Q: The target is Centromere protein J C-terminal domain-containing protein, possibly just one domain of it: MPWPTINVNVDPVALITLIQTLGATVNVDSSTTLPDGSVIDADRTLIKRPDGIIQYEDGRVEYPDGRIIWPDNTVEYPDGRIVWEDGTEQMPDGSIKHPDGLAYDAEGNLVSE

The starting antibody Fv, numbered sequentially along each chain, is: VH: QVQLQQSGPGLVKPSGTLSLTCAVSGASINDYAVKSWVRQSPGRGLEWIGGIYQGGNTNYSPSLKSRVTMSVDQPKNQFSLHLTSVTAADTAVYYCARSRAGIMYWGQGTLVTVSS VL: DIQLTQSPSSLSVSVGDRVTITCRASQAIESRLAWYQQKPGKAPKLLLYAASILQSGVPSRFSGSGSGTDFTLTISSLQPEDFATYYCQHYLQKYFFGGGTKVEIK

Co-folded model of the target and the binder:
Amino acid sequence: MPWPTINVNVDPVALITLIQTLGATVNVDSSTTLPDGSVIDADRTLIKRPDGIIQYEDGRVEYPDGRIIWPDNTVEYPDGRIVWEDGTEQMPDGSIKHPDGLAYDAEGNLVSE
Amino acid sequence: QVQLQQSGPGLVKPSGTLSLTCAVSGASINDYAVKSWVRQSPGRGLEWIGGIYQGGNTNYSPSLKSRVTMSVDQPKNQFSLHLTSVTAADTAVYYCARSRAGIMYWGQGTLVTVSS
Amino acid sequence: DIQLTQSPSSLSVSVGDRVTITCRASQAIESRLAWYQQKPGKAPKLLLYAASILQSGVPSRFSGSGSGTDFTLTISSLQPEDFATYYCQHYLQKYFFGGGTKVEIK
């Protein structure tokens, strides 16, 4: 979903009215709760969905299991492993394993298969 | 929001050791982000010096590998750069940086001058 | 290690011009390439990553293309604030930069 944009010329009263017309609630901490239960944080940098998924302003998506998926389909795992769209894996220590079997150790040396 | 704050002396004598520290706030120093140092002089542009990966493994630029050491101070949530045997060619602005999925977030930069 | 060759090293251009900067990798890096903009006295600012994905807050006149070894940064209509030095960077294991392209007023 595209990040909500608010025109800098929008009257604050009109903005509050629009939010209330759409059934959203502005909370005490300045976060906004949408009708589906999603919460936009006060700084408008993320949206937390009721299913536990968090959508960030920069386009990455965080899942309840700790995975973070970037707009290029790169997956960051909670253990620090990175898996790129093409299947290349980067381990937390920096070593690389390509889908074709080529591997590089943490110092960048080719490791024989 | 993660922030990087650099500290360290801006003047180093030739043949001495350049030492800089980067304090991280808003994230653990032990996370999976790569903690990097980058430098820039007018004659060289941006030059990645090296980085510390999760678990403490390091990877350095080949041109500097023999003179560079990077380390983590876990209690202080900081990482550091040490570059030995400096010459005038090491005069540069030094940046610490933190990378997630290849995207770097930069410290404010420190000008280090090597002068007798 | 994978080297990046950026061209041209400098450009003399006018506001409104279409600007094209190329970056060539010595080995395939798929799309693990970022573009940075740097103005004097400031840290580099990320423009694009994954070769073509625009960072949040970056104007749509910036675009990137390429995969494998040949990459291009394009500014569709140069604005006064775009006079700067531009760097490509790969992030396959290490984080090496290209040599930079200085975009100057004609």

A: All structures and outcomes here come from computation, not experiment.

Q: Heavy-chain G102 has no steady target contact, and light-chain E30 sits near target D86, another acid. Are G102S and E30R together likely to hurt the interaction?

A: No, they are predicted to help, and both enter the working design. S102 hydrogen-bonds to target D72, and R30 forms a salt bridge with target D86. Turning repulsion into attraction probably contributes, though neither edit is assessed alone.

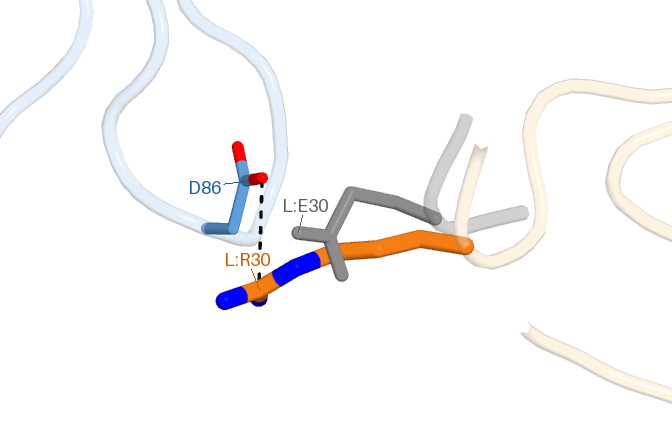
Light-chain E30R beside target D86, with the old side chain gray, the new one orange and the target blue. Throughout, dashed lines are the polar contacts of just the one model drawn; a bond that most other predictions lack is treated as absent in the text.

Q: Heavy-chain N57 rests against target D93, and light-chain I53 against target P71 and D72. Do N57L and I53T cost us any binding?

A: Yes, the predicted loss is large, and the working design stays. The antibody has no reliable placement on the target, so there are no new contacts to show which edit is responsible.

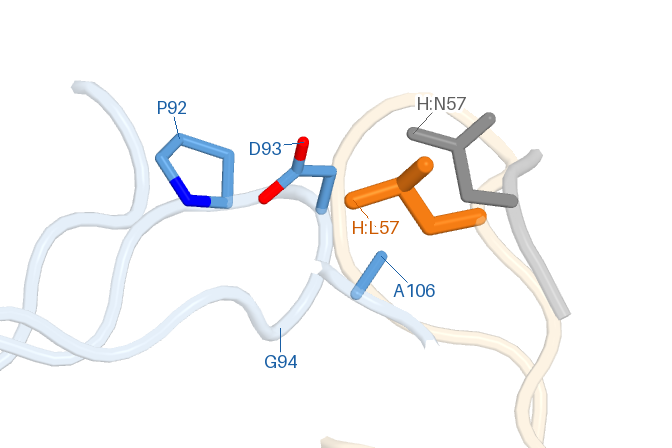
Heavy-chain N57L, overlaid on the earlier pose, near target D93 and A106.

Q: Heavy-chain A101, in CDR-H3, touches target W70 and E76, and its backbone hydrogen-bonds to E76. Verdict on A101G?

A: Detrimental in the prediction, so alanine stays. Glycine only grazes target W84, and heavy-chain Q54 loses its backbone hydrogen bond to target P92. Removing the methyl group probably sacrifices packing and loosens the loop.

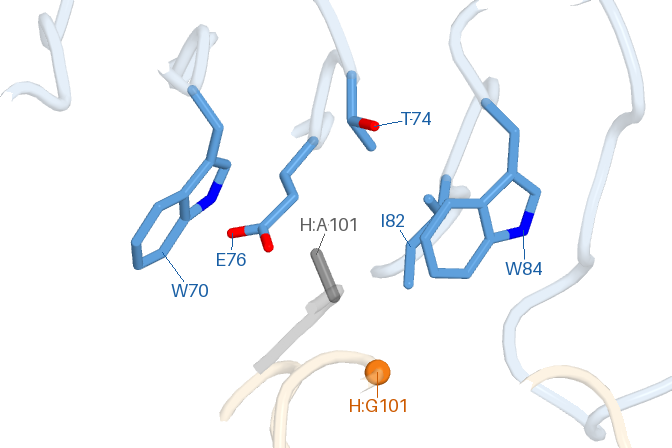
Heavy-chain A101G among target W70, E76 and W84.

Q: In CDR-L3, light-chain Y91 lies against target W84. Light-chain Q93 touches target I96 and hydrogen-bonds to target Q90, G94 and D105. Would ordering Y91F with Q93N give me a better binder?

A: No, a far worse one is expected, with no dependable binding pose. The shorter asparagine may fail to reach the target backbone, although the missing tyrosine hydroxyl could also matter.

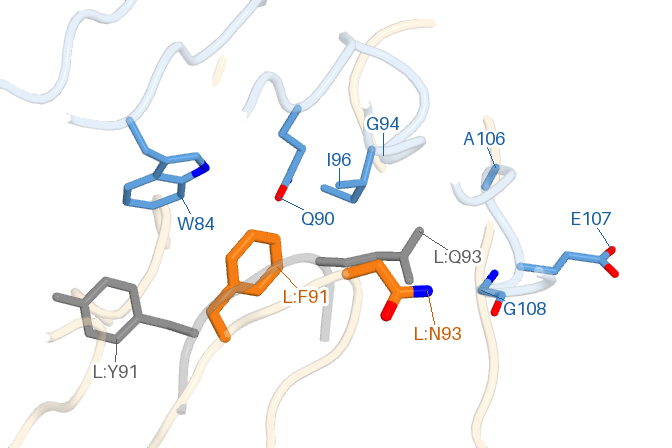
Light-chain Y91F and Q93N, overlaid on the earlier pose, near target W84, G94 and I96.

Q: Back to heavy-chain A101, beside target W70 and E76. Is the A101E variant a stronger binder than the working design?

A: No, it is predicted to be much weaker, and its position on the target is uncertain. The new carboxylate would probably be repelled by target E76 and poorly suited to the aromatic surface nearby.

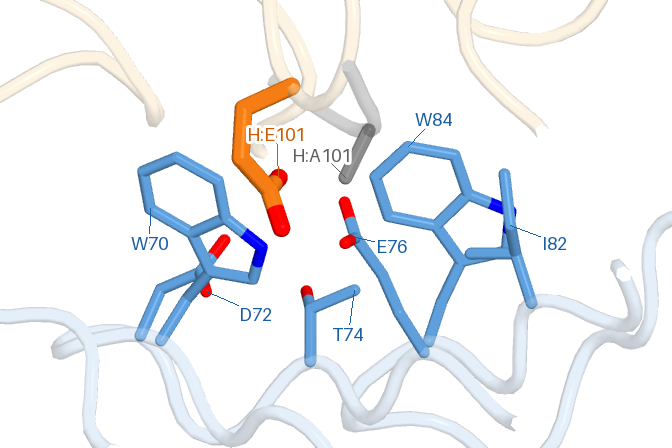
Heavy-chain A101E, overlaid on the earlier pose, near target W70, D72 and E76.

Q: Heavy-chain N59, in CDR-H2, hydrogen-bonds to the backbone of target A106 and touches target E107. Is N59Y likely to hurt?

A: Yes, it is predicted to hurt badly, and no convincing complex emerges. A bulky ring may not fit where the small amide approaches the target backbone. Asparagine stays.

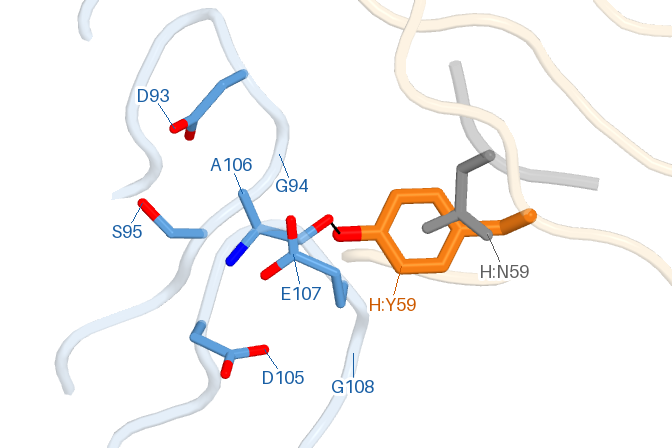
Heavy-chain N59Y near target D105, A106 and E107.

Q: Heavy-chain R100 forms a salt bridge with target E76, though it also lies near the positive target R60. Light-chain Y49, in the framework, touches target P71. Do R100P and Y49H cost us anything?

A: Yes, a great deal of predicted binding, and the pose becomes uncertain. Proline cannot keep the salt bridge and may distort CDR-H3, but the histidine could share the blame.

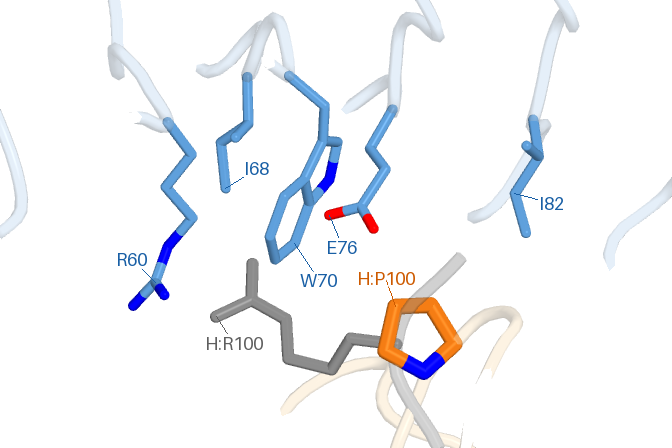
Heavy-chain R100P, overlaid on the earlier pose, near target R60 and E76.

Q: Light-chain I53, in CDR-L2, sits against target P71 and D72. Verdict on I53S alone?

A: Strongly detrimental as modelled, with no trustworthy pose. Serine is probably too small and polar to cover the target's proline. That suggests the earlier I53T edit could have contributed to its design's loss too.

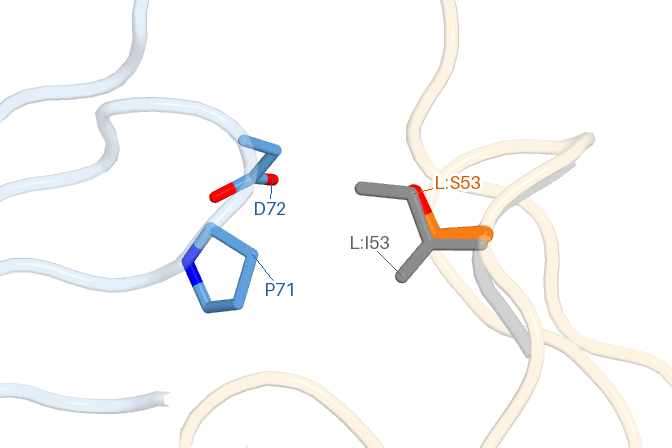
Light-chain I53S, overlaid on the earlier pose, beside target P71 and D72.

Q: Heavy-chain A101 and I103 both contact target W70, and A101 also bonds through its backbone to target E76. Would ordering A101P with I103S give me a better binder?

A: No, the prediction is a far worse binder with no settled placement. Proline lacks a backbone NH to donate, and serine offers the tryptophan little nonpolar surface. Either could explain the loss.

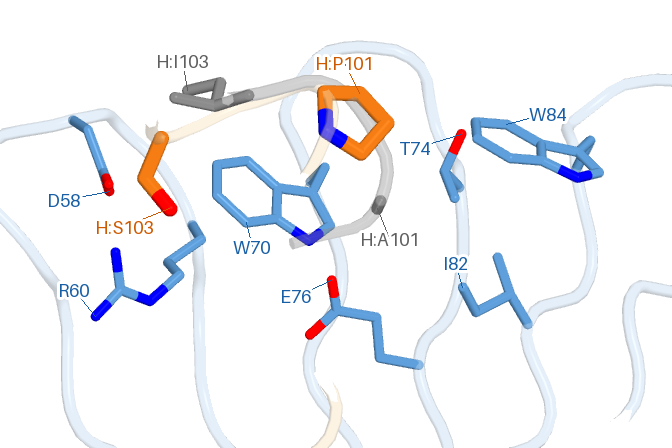
Heavy-chain A101P and I103S, overlaid on the earlier pose, near target W70 and E76.

Q: Heavy-chain Y32, in CDR-H1, hydrogen-bonds to target E76 and touches target G80. Light-chain Q93 bonds to the backbone of target G94 and D105. Is a design with Y32Q and Q93S stronger than the working design?

A: No, it is computed to be far weaker, and no reliable pose appears. Glutamine lacks the ring's flat packing surface, and serine is probably too short to bridge those backbone groups. Their effects cannot be separated.

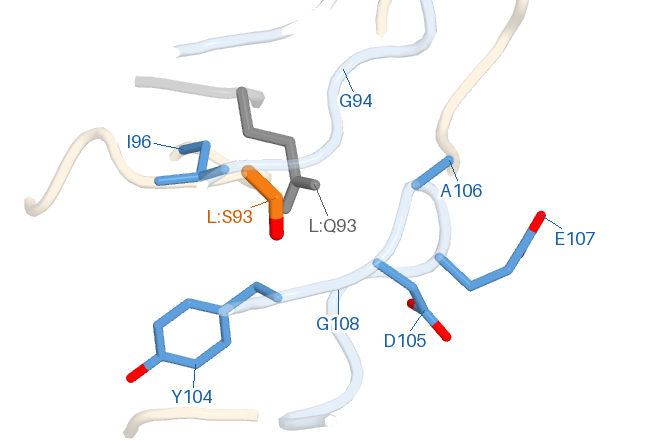
Light-chain Q93S near target G94, I96 and D105.

Q: With heavy-chain Y32 against target E76 and G80, and light-chain Y49 against target P71, are Y32K and Y49V likely to hurt?

A: Yes, severely, according to the prediction, which leaves the complex unresolved. Lysine might seem suited to a nearby acid, but any attraction apparently fails to offset the loss of one or both rings.

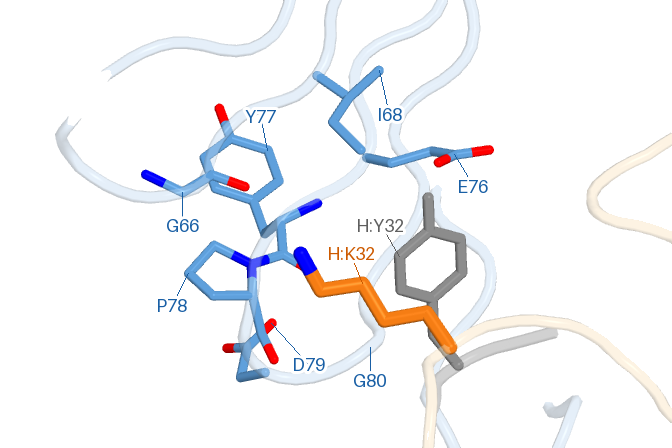
Heavy-chain Y32K, overlaid on the earlier pose, near target E76, D79 and G80.

Q: Light-chain K94, in CDR-L3, only brushes target E107. Does K94R cost us anything?

A: No, it gains predicted binding and joins the working design. R94 hydrogen-bonds to the backbone of target E107. The charge is unchanged, so the benefit probably comes from arginine's reach and hydrogen-bonding geometry.

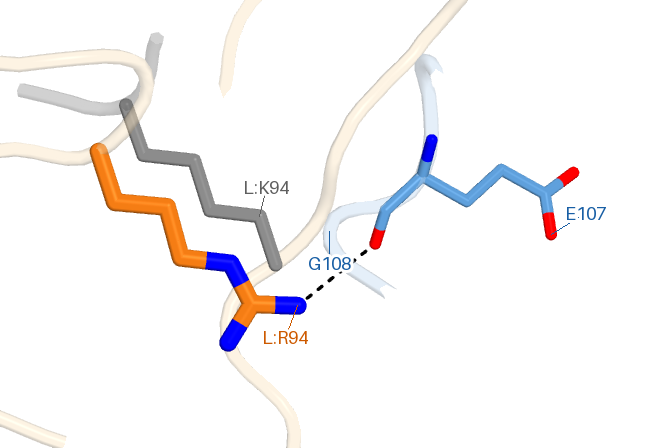
Light-chain K94R beside target E107 and G108.

Q: Heavy-chain S102 hydrogen-bonds to target D72, and light-chain Y91 leans on target W84. Verdict on S102I with Y91D?

A: Highly detrimental by prediction, with no credible pose. Isoleucine cannot make the hydroxyl's hydrogen bond, and aspartate replaces a ring with negative charge facing an acidic target. Both are plausible causes, and neither edit is kept.

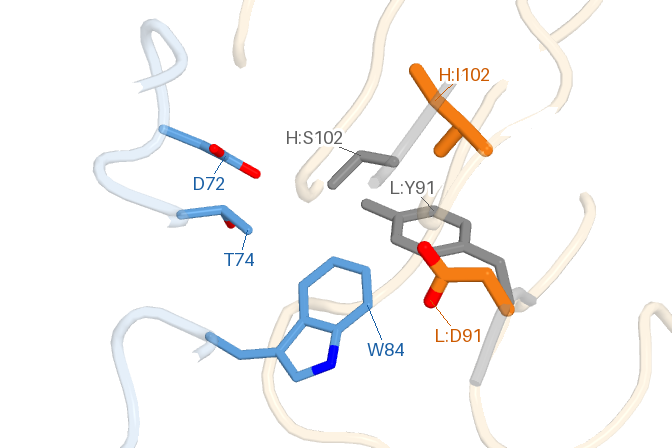
Heavy-chain S102I and light-chain Y91D, overlaid on the earlier pose, near target D72 and W84.

Q: In the current working design, heavy-chain A101 rests on target W70. Would ordering A101G in this background give me a better binder?

A: No, a worse one is again expected. Glycine makes only a glancing contact with target W84. Heavy-chain S102 loses its bond to target D72, and heavy-chain M104 replaces I103 against target W70. The loop seems to shift when position 101 has no side chain, and contacts gained elsewhere do not compensate.

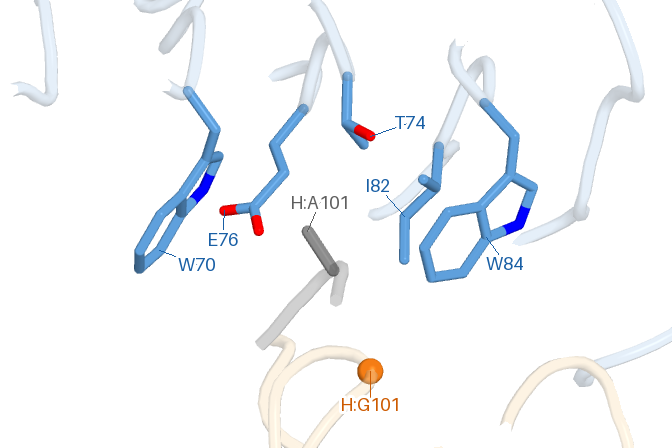
Heavy-chain A101G among target W70, I82 and W84.

Q: Heavy-chain A101 touches target W70, and heavy-chain S102 bonds to target D72. Is a design with A101F and S102R stronger than the working design?

A: Yes, it is predicted to be stronger, and both edits carry forward. F101 and R102 both lie against target W70, while heavy-chain I103 leaves it. Heavy-chain R100 gains contact with target I82 and a hydrogen bond to the backbone of target G80, and is no longer close to target R60. Heavy-chain Y32 now bonds to the backbone of target D79. Phenyl and guanidinium groups both suit a tryptophan ring, which may explain the gain, but the credit belongs to the pair.

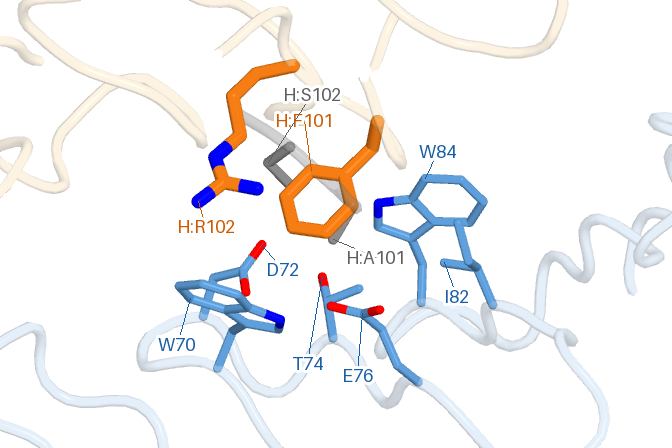
Heavy-chain A101F and S102R near target W70, D72 and I82.

Q: Besides that bond, heavy-chain Y32 now touches target D79, G80 and P92, while heavy-chain F101 meets target W70. Are Y32F and F101A likely to hurt?

A: Yes, predicted binding falls, so neither is kept. F32 preserves the packing but lacks the hydrogen bond, and A101 only skims target E76, I82 and W84. Heavy-chain R100 also loses its hold on target G80 and I82. The hydroxyl at 32, the ring at 101 or both probably matter.

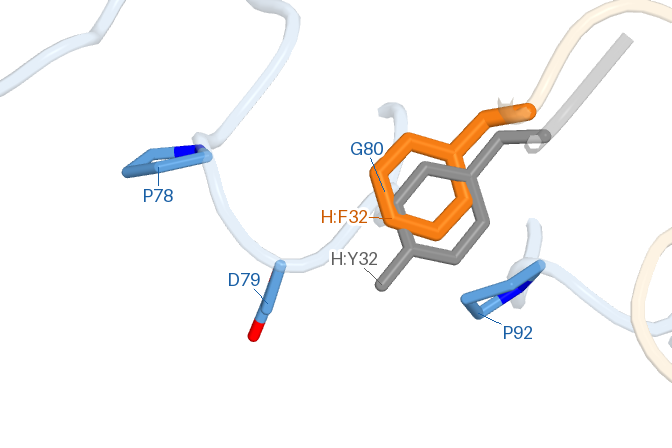
Heavy-chain Y32F near target D79, G80 and P92.

Q: Heavy-chain R100 pairs with target E76, bonds to the backbone of target G80 and touches target I82. Does R100Y cost us anything?

A: Yes, modelled binding drops sharply. Tyrosine rests against target E76 but makes neither the salt bridge nor the backbone bond. As a lone edit, it suggests that arginine's charge and hydrogen-bond donors matter more here than bulk.

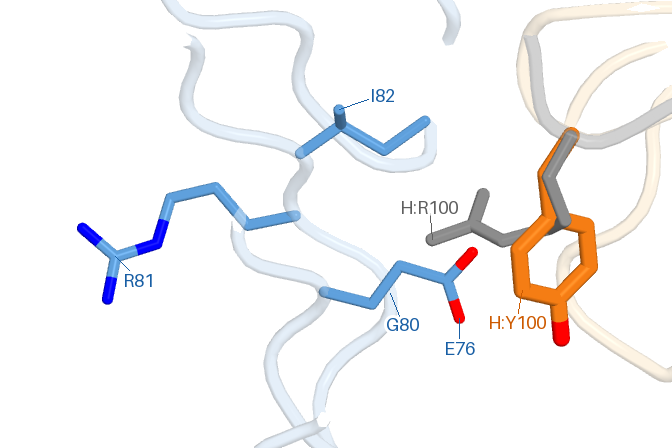
Heavy-chain R100Y near target E76, G80 and I82.

Q: Heavy-chain T58 scarcely reaches target A106 and E107, and light-chain I53 contacts target P71. Verdict on T58S with I53W?

A: Detrimental, the prediction says. S58 remains at the fringe of the same residues and W53 still meets target P71, so the contacts do not explain the decline. The working design stays.

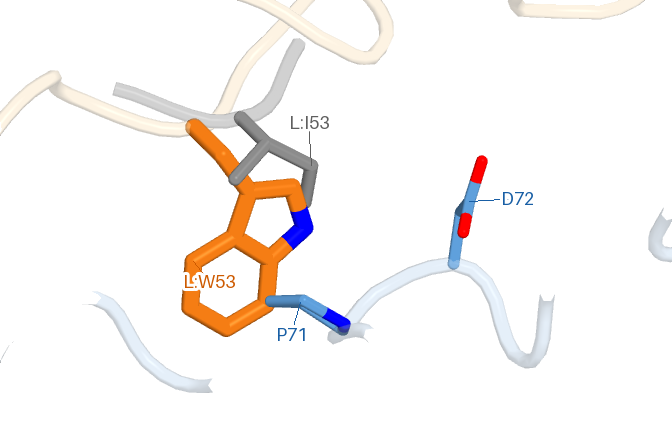
Light-chain I53W beside target P71 and D72.

Q: Which design is best overall?

A: The one that differs from the start by heavy-chain A101F and G102R and light-chain E30R and K94R. It is predicted to bind far better than the starting design, with a confidently modelled interface.

Its sequence is: VH: QVQLQQSGPGLVKPSGTLSLTCAVSGASINDYAVKSWVRQSPGRGLEWIGGIYQGGNTNYSPSLKSRVTMSVDQPKNQFSLHLTSVTAADTAVYYCARSRFRIMYWGQGTLVTVSS VL: DIQLTQSPSSLSVSVGDRVTITCRASQAIRSRLAWYQQKPGKAPKLLLYAASILQSGVPSRFSGSGSGTDFTLTISSLQPEDFATYYCQHYLQRYFFGGGTKVEIK

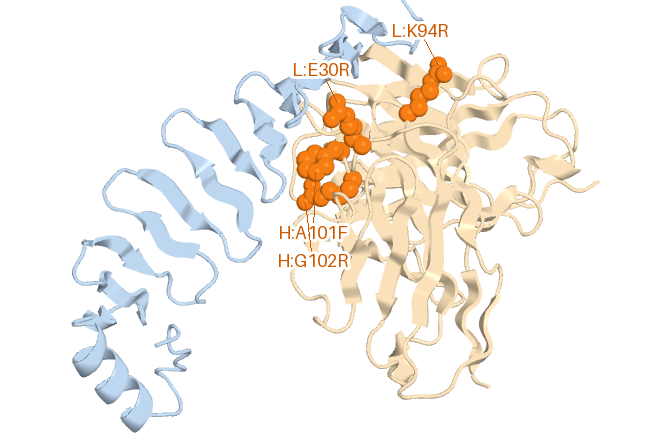
The whole final complex, with the target pale blue, the binder pale orange and side chains that differ from the start as orange spheres.

Q: What does this target want from a binder?

A: The predictions favor arginines facing its acidic surface: heavy-chain R100 at target E76, light-chain R30 and R32 at target D86, and light-chain R94 at the backbone of target E107. They also favor broad side chains against its tryptophans, with heavy-chain F101 and R102 together at target W70, and light-chain R32 and L92 at target W84.

Around these, they favor keeping heavy-chain Y32 and light-chain Q93, which hydrogen-bond to the target backbone, although both were edited only alongside other positions. Single edits support a compact amide at heavy-chain 59 over tyrosine, and isoleucine at light-chain 53, against target P71, over serine.

They disfavor glycine or glutamate at heavy-chain 101 and the loss of arginine at heavy-chain 100. On the less direct evidence of paired edits, they also weigh against proline at either position and against replacing the tyrosines at light-chain 49 and 91.